# Reading a nanobody interface, one swap at a time

The target is a bacterial DUF5655 domain-containing protein.

Target sequence: MNNPNVDEFLSSLKTFLKNYLTQYKIDFLIKTPKSLKANIHLNEKFFIAVRYNARNGRMDFSLIQDNKRIFGYDNLKEWHYHPYKNPSEHISCDKPSTDKILYEIKKVFEAAK

Starting nanobody binder, numbered sequentially along its chain: EVQLVESGGGLVQAGGSLRLSCAASGFTVDDYFMYWYRQAPGKQRVVVASISFSGIGGYSNSVKGRFTISRDNAKNTVYLQMNSLKPEDTAVYYCARENLRGLGGLTHWGQGTQVTVSS

Backbone model:
């Protein structure tokens, strides 16, 4: 039940990145035993912003195109996702695995690129 | 041609249940985010539930815990199980497919099915 530390989270994240993406570069903005902020660059226009806090389990995965979030999942308060152009309703969701999140980010990236 | 056909609406007393179906043709439902929207009289059409590519269900706060979205890929059909219905759930319910290209707007709507919840 304990939240993984950043090294454990990152090891798992890298495994899933290799499963779905052929080329990426990870840019670490913050990396401590308890906190991760990373940008995973897919090309010159797209990156995945990843934030993880091991103390409380807070996670945020956002696909960014030209500095605009176009898709993502986070668990601020509860798990939810951000559909593009749905400003009037909150859409909370069932808890996603990191594997499913990255699979879906790959699908959106392939459709948008 | 893309088509979405909703069914299963009707009149039900508060506290009751209904199951809506959305039969899709012209595309495969697990290749898109699929949505249920509803529109009450005089109100804007608002999202009720969604189901992602990998089957993750999402819900508006007003229906979370009472409604369940699901799909059957073999039948190319999306469902909305509505339990503990309330008069404020009265609306026309629409199935919709989101067009990922462009990342905006829903490209296809069904005709809608009326749900009326009496007190």
């Amino acid at each position: 039940m304990n939240n993984p530390n950043v090294d454990e989270f990152l090891s798992s994240l890298k495994t899933f990145l290799k499963n779905y993406l052929t080329q990426y570069k990870i840019d670490f903005l913050i990396k401590t035993p308890k906190s991760l902020k990373a940008n995973i660059h897919l090309n010159e226009k797209f990156f995945i912003a990843v934030r993880y806090n091991a103390r409380n389990g807070r996670m945020d995965f956002s696909l960014i195109q030209d500095n605009k979030r176009i898709f993502g999942y986070d668990n601020l308060k509860e798990w939810h996702y951000h559909p593009y152009k749905n400003p009037s309703e909150h859409i909370s969701c069932d808890k996603p695995s990191t594997d499913k999140i990255l699979y879906e980010i790959k699908k959106v990236f392939e459709a948008a690129k | 041609e893309v088509q979405l056909v909703e069914s299963g609406g009707g009149l039900v007393q508060a506290g009751g249940s209904l199951r809506l179906s959305c039969a899709a043709s012209g595309f495969t439902v697990d290749d898109y985010f699929m949505y249920w929207y509803r529109q009450a009289p005089g109100k804007q059409r608002v999202v009720v539930a969604s189901i992602s590519f990998s089957g993750i269900g999402g819900y508006s706060n007003s229906v979370k815990g009472r409604f369940t979205i699901s799909r059957d890929n073999a039948k190319n059909t999306v469902y909305l199980q509505m339990n503990s219905l309330k008069p404020e759930d009265t609306a026309v319910y629409y199935c919709a497919r989101e067009n990922l290209r462009g990342l905006g707007g829903l490209t296809h709507w069904g005709q809608g099915t009326q749900v009326t919840v009496s007190s």

All structures here are modeled, and the effects on binding are estimated from them without any experimental test.

## CDR2 and CDR3 beside the target's loops

How does the binder fare with leucine in place of Gly58, in CDR2?

Prediction: It ranks worse than the starting design, which remains the incumbent. Gly58 lightly brushes target Ile91, Ser92 and Cys93, whereas the leucine variant has no reliable modeled placement. Binder Gly57 and Tyr59 both hydrogen-bond to this target loop, backbone to backbone, so a bulky side chain between them may disturb the pairing.

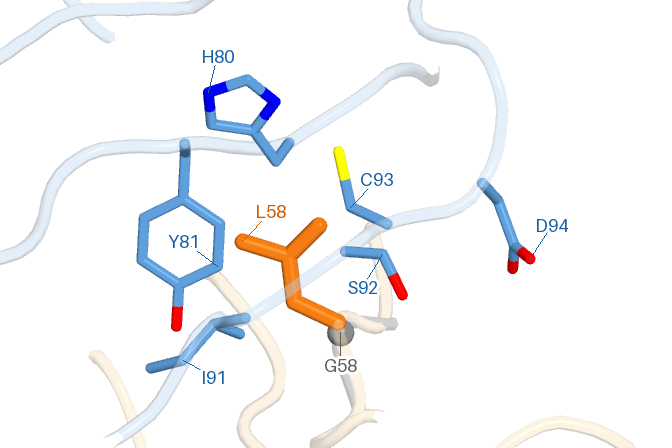
Leucine (orange) in place of binder Gly58 (gray), with target residues in blue, including Tyr81, Ile91, Ser92 and Cys93. The close-ups each come from a single predicted structure, whose polar contacts are dashed; the description keeps to bonds found in a majority of the models.

What about serine in place of the same Gly58?

Prediction: This swap also ranks worse. Glycine's light contacts again give way to an uncertain binding arrangement. Since even a small polar side chain is disfavored, the position may need glycine's minimal size or its backbone freedom.

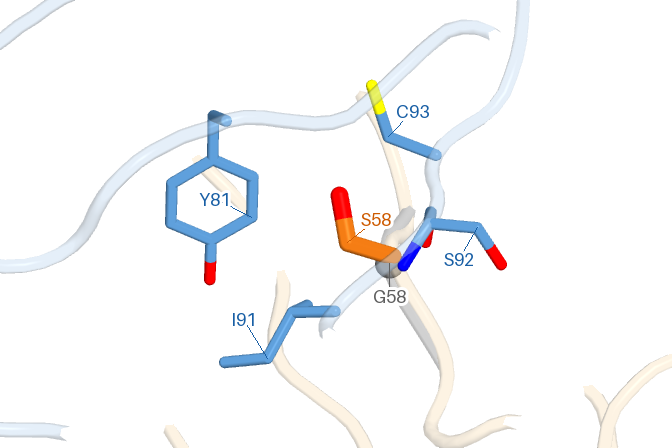
Serine in place of binder Gly58, beside target Tyr81, Ile91, Ser92 and Cys93.

In the binder's CDR3, what comes of alanine in place of Gly104?

Prediction: The ranking is about the same, and the incumbent stays. Glycine grazes target Tyr84 and Lys85, while alanine grazes only Lys85. The added methyl group seems to be tolerated without finding anything useful to do.

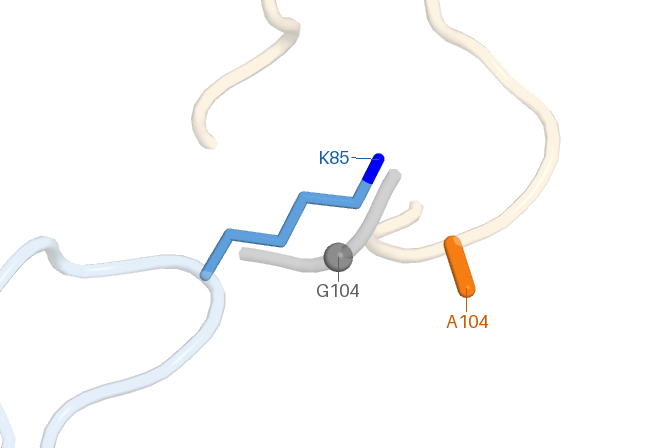
Alanine in place of binder Gly104, near target Lys85.

## CDR1 and CDR2 against the target's helix

Where does tryptophan in place of Asp31, in CDR1, leave the binder?

Prediction: It ranks worse than the incumbent. Asp31 forms a salt bridge with target Lys107, and with tryptophan the complex cannot be modeled with confidence. A neutral ring cannot replace that charge pairing, though its bulk could also be to blame.

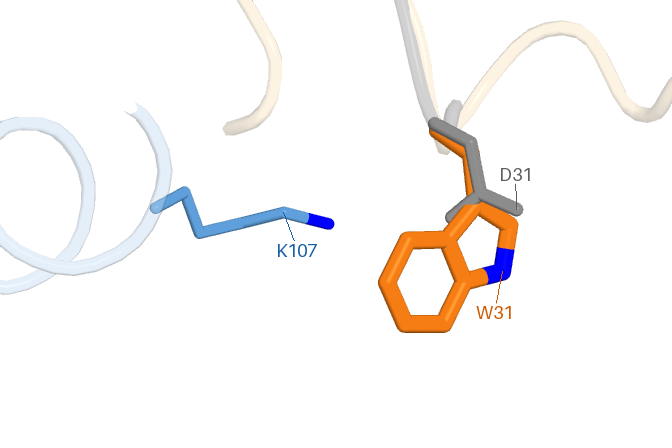
Tryptophan in place of binder Asp31, with target Lys107.

How does a round with arginine in place of Ser52, in the binder's CDR2, turn out?

Prediction: The variant ranks worse. Ser52 hydrogen-bonds to target Glu104, while the arginine version settles into no dependable position. Arginine could pair with glutamate in principle, but it is probably too long for a gap that serine already spans.

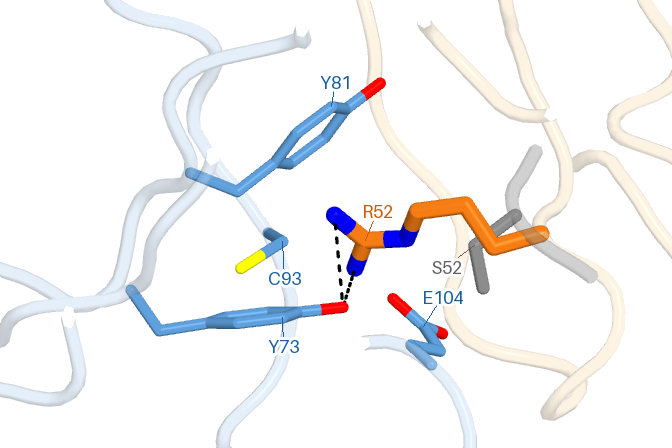
Arginine in place of binder Ser52, among target Tyr73, Tyr81, Cys93 and Glu104.

Next door in CDR2, what is the effect of isoleucine in place of Phe53?

Prediction: This design ranks worse. The phenylalanine ring lies against target Glu104, Lys107 and Val108, and without it the binder's placement is uncertain. Shorter, branched isoleucine may cover the helix less well, at least in this version of the binder.

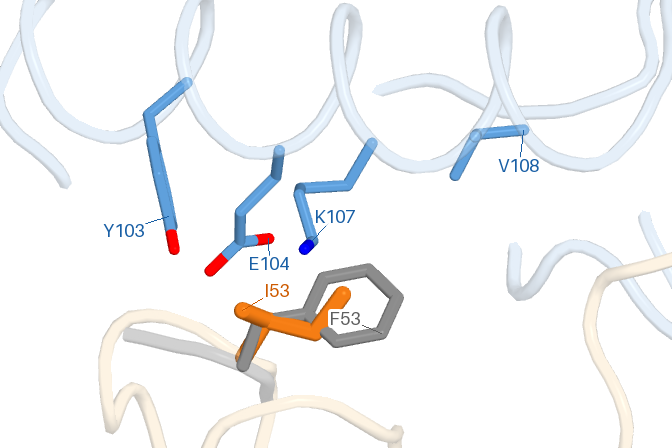
Isoleucine in place of binder Phe53, facing target Tyr103, Glu104, Lys107 and Val108.

And isoleucine in place of the binder's Ser54, also in CDR2?

Prediction: Against the incumbent, it ranks worse. Ser54 nestles among target Lys100, Tyr103 and Glu104, hydrogen-bonding to Glu104 through both backbone and side chain. No trustworthy arrangement emerges with isoleucine, plausibly because it removes the hydroxyl and adds bulk in a close fit.

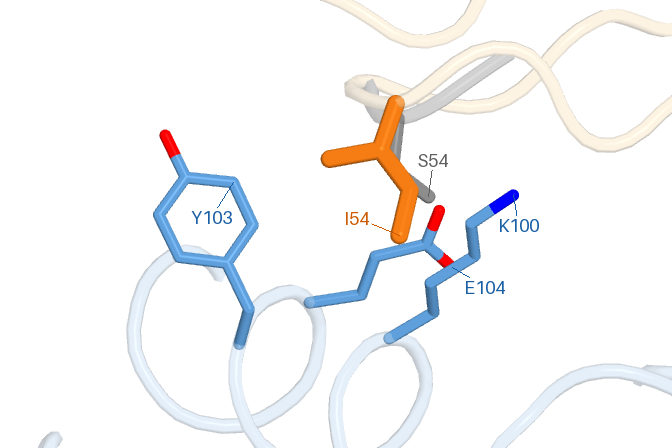
Isoleucine in place of binder Ser54, with target Lys100, Tyr103 and Glu104.

## The glycines of CDR3

What happens with leucine in place of the binder's Gly104?

Prediction: The swap ranks worse. Glycine skims target Tyr84 and Lys85, but where the leucine variant sits is unclear. Alanine was tolerated here, which suggests a limit on size more than a strict need for glycine.

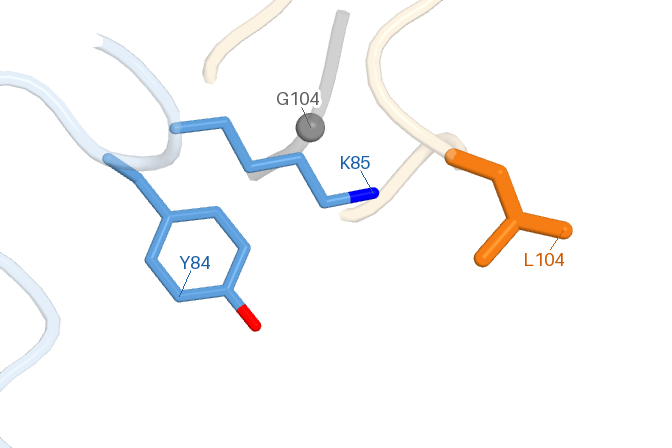
Leucine in place of binder Gly104, near target Tyr84 and Lys85.

How does the binder respond to tyrosine in place of Gly102?

Prediction: It ranks worse. Gly102 makes only glancing contact with target Tyr84, and the tyrosine variant yields no convincing complex. So faint a contact explains little; glycine may instead matter for the shape of the loop.

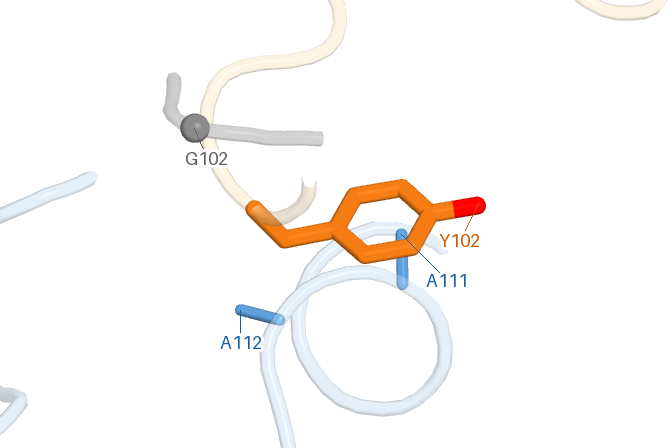
Tyrosine in place of binder Gly102, with target Ala111 and Ala112.

## The aromatic contacts and the base of CDR3

Back in the binder's CDR2, how does histidine in place of Phe53 compare?

Prediction: Histidine ranks worse, so the starting design is still the incumbent. Phenylalanine's packing against target Glu104, Lys107 and Val108 gives way to an unsettled placement. A smaller, more polar ring is probably a poorer match for valine and the hydrocarbon stems of the charged residues.

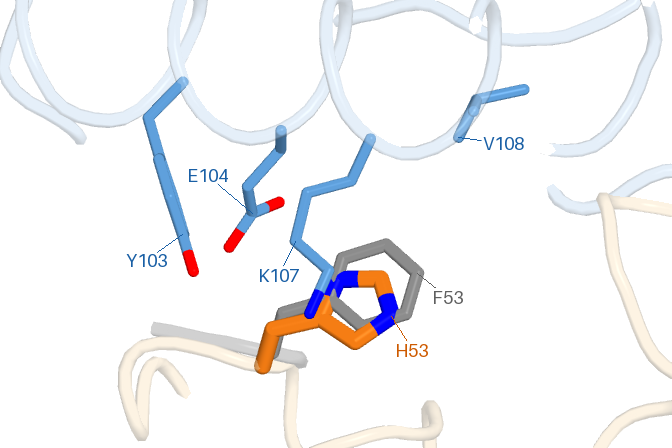
Histidine in place of binder Phe53, facing target Tyr103, Glu104, Lys107 and Val108.

What follows from asparagine in place of Glu98, at the base of the binder's CDR3?

Prediction: The design ranks better and becomes the incumbent. Glu98 only brushes target Tyr84, and Asn98 holds no consistent target contact in this round, so direct contacts do not explain the gain. Removing a negative charge with no partner on the target may ease burial or help CDR3 settle.

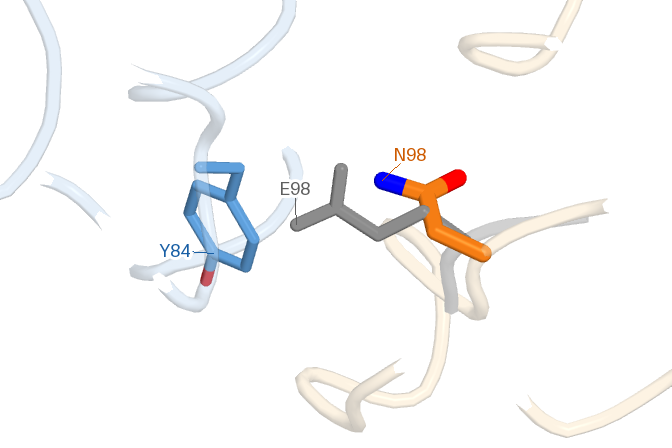
Asparagine in place of binder Glu98, near target Tyr84.

With Asn98 carried forward, how does the binder fare with isoleucine in place of Phe53?

Prediction: This time it ranks about level with the incumbent, and Phe53 is kept. Isoleucine still rests against target Glu104 and Lys107 but loses Val108. The same swap ranked worse alongside Glu98, so Asn98 appears to make the binder more forgiving here.

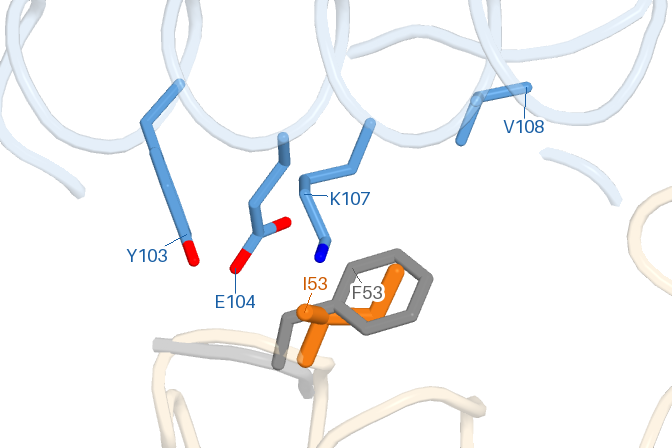
Isoleucine in place of binder Phe53, alongside target Tyr103, Glu104, Lys107 and Val108.

In the binder's CDR1, what does tyrosine in place of Phe33 do?

Prediction: It ranks far worse. Phe33 sits against the aromatic target residues Phe71 and Tyr81, while the tyrosine variant cannot be placed reliably. The only addition is a hydroxyl, which may be crowded or buried without a hydrogen-bond partner.

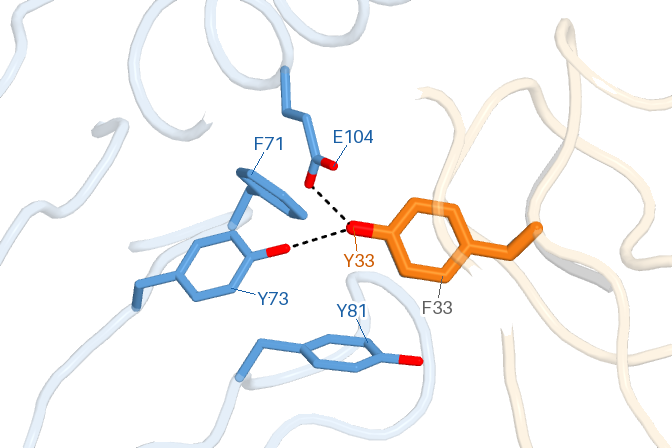
Tyrosine in place of binder Phe33, among target Phe71, Tyr73, Tyr81 and Glu104.

And tryptophan in place of that same Phe33?

Prediction: This swap, too, ranks far worse. No well-defined arrangement replaces the packing against target Phe71 and Tyr81. Both replacements are larger than phenylalanine and carry a polar group, which points to a snug, nonpolar site.

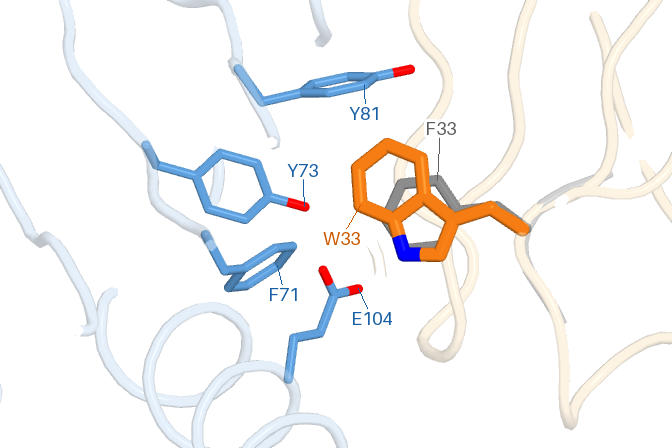
Tryptophan in place of binder Phe33, among target Phe71, Tyr73, Tyr81 and Glu104.

## Along the target's loop from Pro83 to Asp94

What is the result of arginine in place of Tyr59, in the binder's CDR2?

Prediction: Arginine ranks better and joins Asn98 in the incumbent. It keeps tyrosine's backbone-to-backbone hydrogen bond with target Ser92 and adds a salt bridge to target Asp94. That new charge pair is the likely source of the gain.

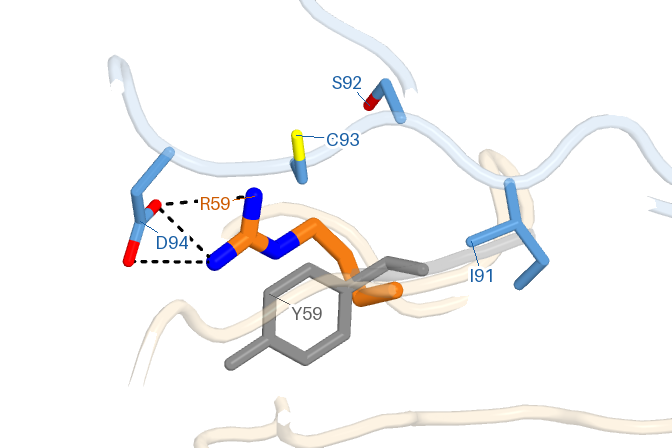
Arginine in place of binder Tyr59, beside target Ile91, Ser92, Cys93 and Asp94.

How does a round with proline in place of Leu103, in the binder's CDR3, come out?

Prediction: The variant ranks better and takes over as the incumbent. Leu103, which lay against target Tyr84 at the start, by now rests on target Ile70; proline merely grazes target Lys85. Elsewhere, the backbone of binder Gly102 gains a hydrogen bond to Lys85, while binder Val47 loses its packing against target Ile91. Proline's rigid ring may hold CDR3 in a shape worth more than the lost contacts.

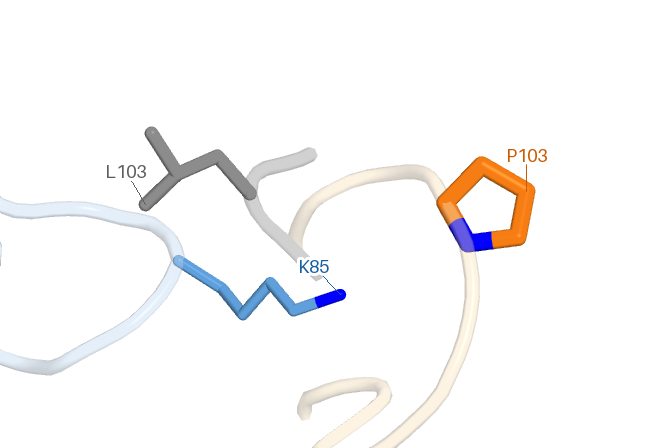
Proline in place of binder Leu103, near target Lys85.

Where does isoleucine in place of Tyr35, in CDR1, leave the binder?

Prediction: It ranks worse, and Tyr35 stays. Tyrosine lightly touches target Pro83 and Ile91, whereas isoleucine makes no lasting target contact. Binder Val47 regains target Ile91, and binder Arg59 adds a backbone hydrogen bond to target Ser92. However, binder Phe33 loses its packing against target Pro83, and binder Ser50 and Gly102 lose backbone hydrogen bonds to target Tyr81 and Lys85, respectively. The tyrosine may therefore brace the surrounding interface.

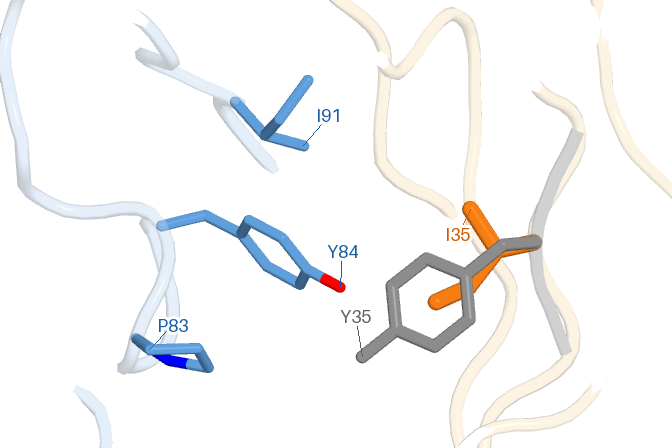
Isoleucine in place of binder Tyr35, with target Pro83, Tyr84 and Ile91.

What comes of lysine in place of Leu106, in the binder's CDR3?

Prediction: The swap ranks worse and is not kept. Leucine just reaches target Asn86, while lysine finds no steady partner on the target. Binder Phe33, Ser50 and Gly102 lose the same contacts as in the previous round, suggesting that nonpolar leucine supports the loop in a way charged lysine does not.

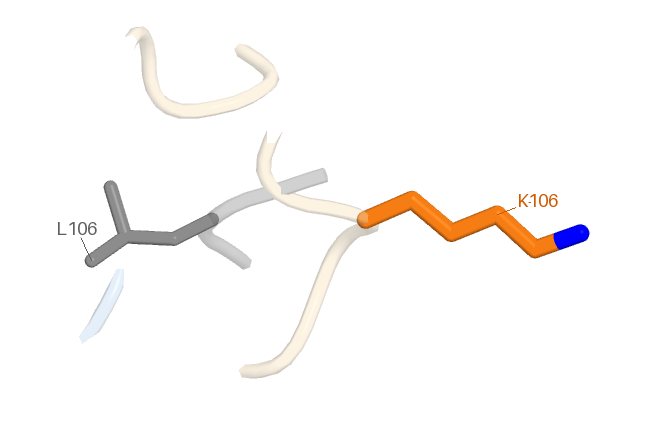
Lysine in place of binder Leu106, with no target residue near enough to be drawn.

## The interface as a whole

The best design has asparagine in place of Glu98, arginine in place of Tyr59 and proline in place of Leu103. It ranks far better than the starting design, and its interface is predicted with confidence.

Final sequence: EVQLVESGGGLVQAGGSLRLSCAASGFTVDDYFMYWYRQAPGKQRVVVASISFSGIGGRSNSVKGRFTISRDNAKNTVYLQMNSLKPEDTAVYYCARNNLRGPGGLTHWGQGTQVTVSS

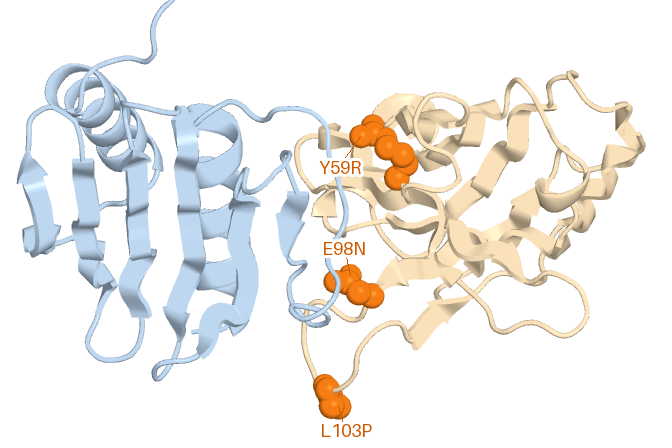
The whole final complex, with the target pale blue, the binder pale orange and the side chains of binder Arg59, Asn98 and Pro103 as orange spheres.

Against the target's helix, the predictions favor an acidic Asp31 on the binder to pair with target Lys107, and small hydroxyl side chains at Ser52 and Ser54 to bond with target Glu104. Binder position 53 suits a nonpolar residue: phenylalanine, or isoleucine once Asn98 is present. The target patch of Phe71, Tyr81 and Pro83 strongly favors binder Phe33 over tyrosine or tryptophan. Nearby, binder Ser50 bonds to target Tyr81, and binder Ile56 lies among target Tyr73, Cys93 and Pro96, though neither was varied.

Along the target's loops, the favored design pairs the backbones of binder Gly57 and Arg59 with target Asp94 and Ser92. Positive charges meet acids, with binder Arg59 reaching target Asp94 and binder Lys64 reaching target Glu78, while binder Tyr37 hydrogen-bonds to target Glu89. In CDR3, the predictions prefer neutral Asn98 and rigid Pro103. In the final model, Asn98 bonds to the backbone of target Tyr84, binder Leu100 rests against that tyrosine, and binder Gly102 bonds to target Lys85.

The predictions argue against adding a side chain at binder position 58, putting bulk at 52, 54, 102 or 104, or making the rings at 33 and 53 more polar. They also favor keeping binder Tyr35 and Leu106, which hardly touch the target but appear to support the residues that do.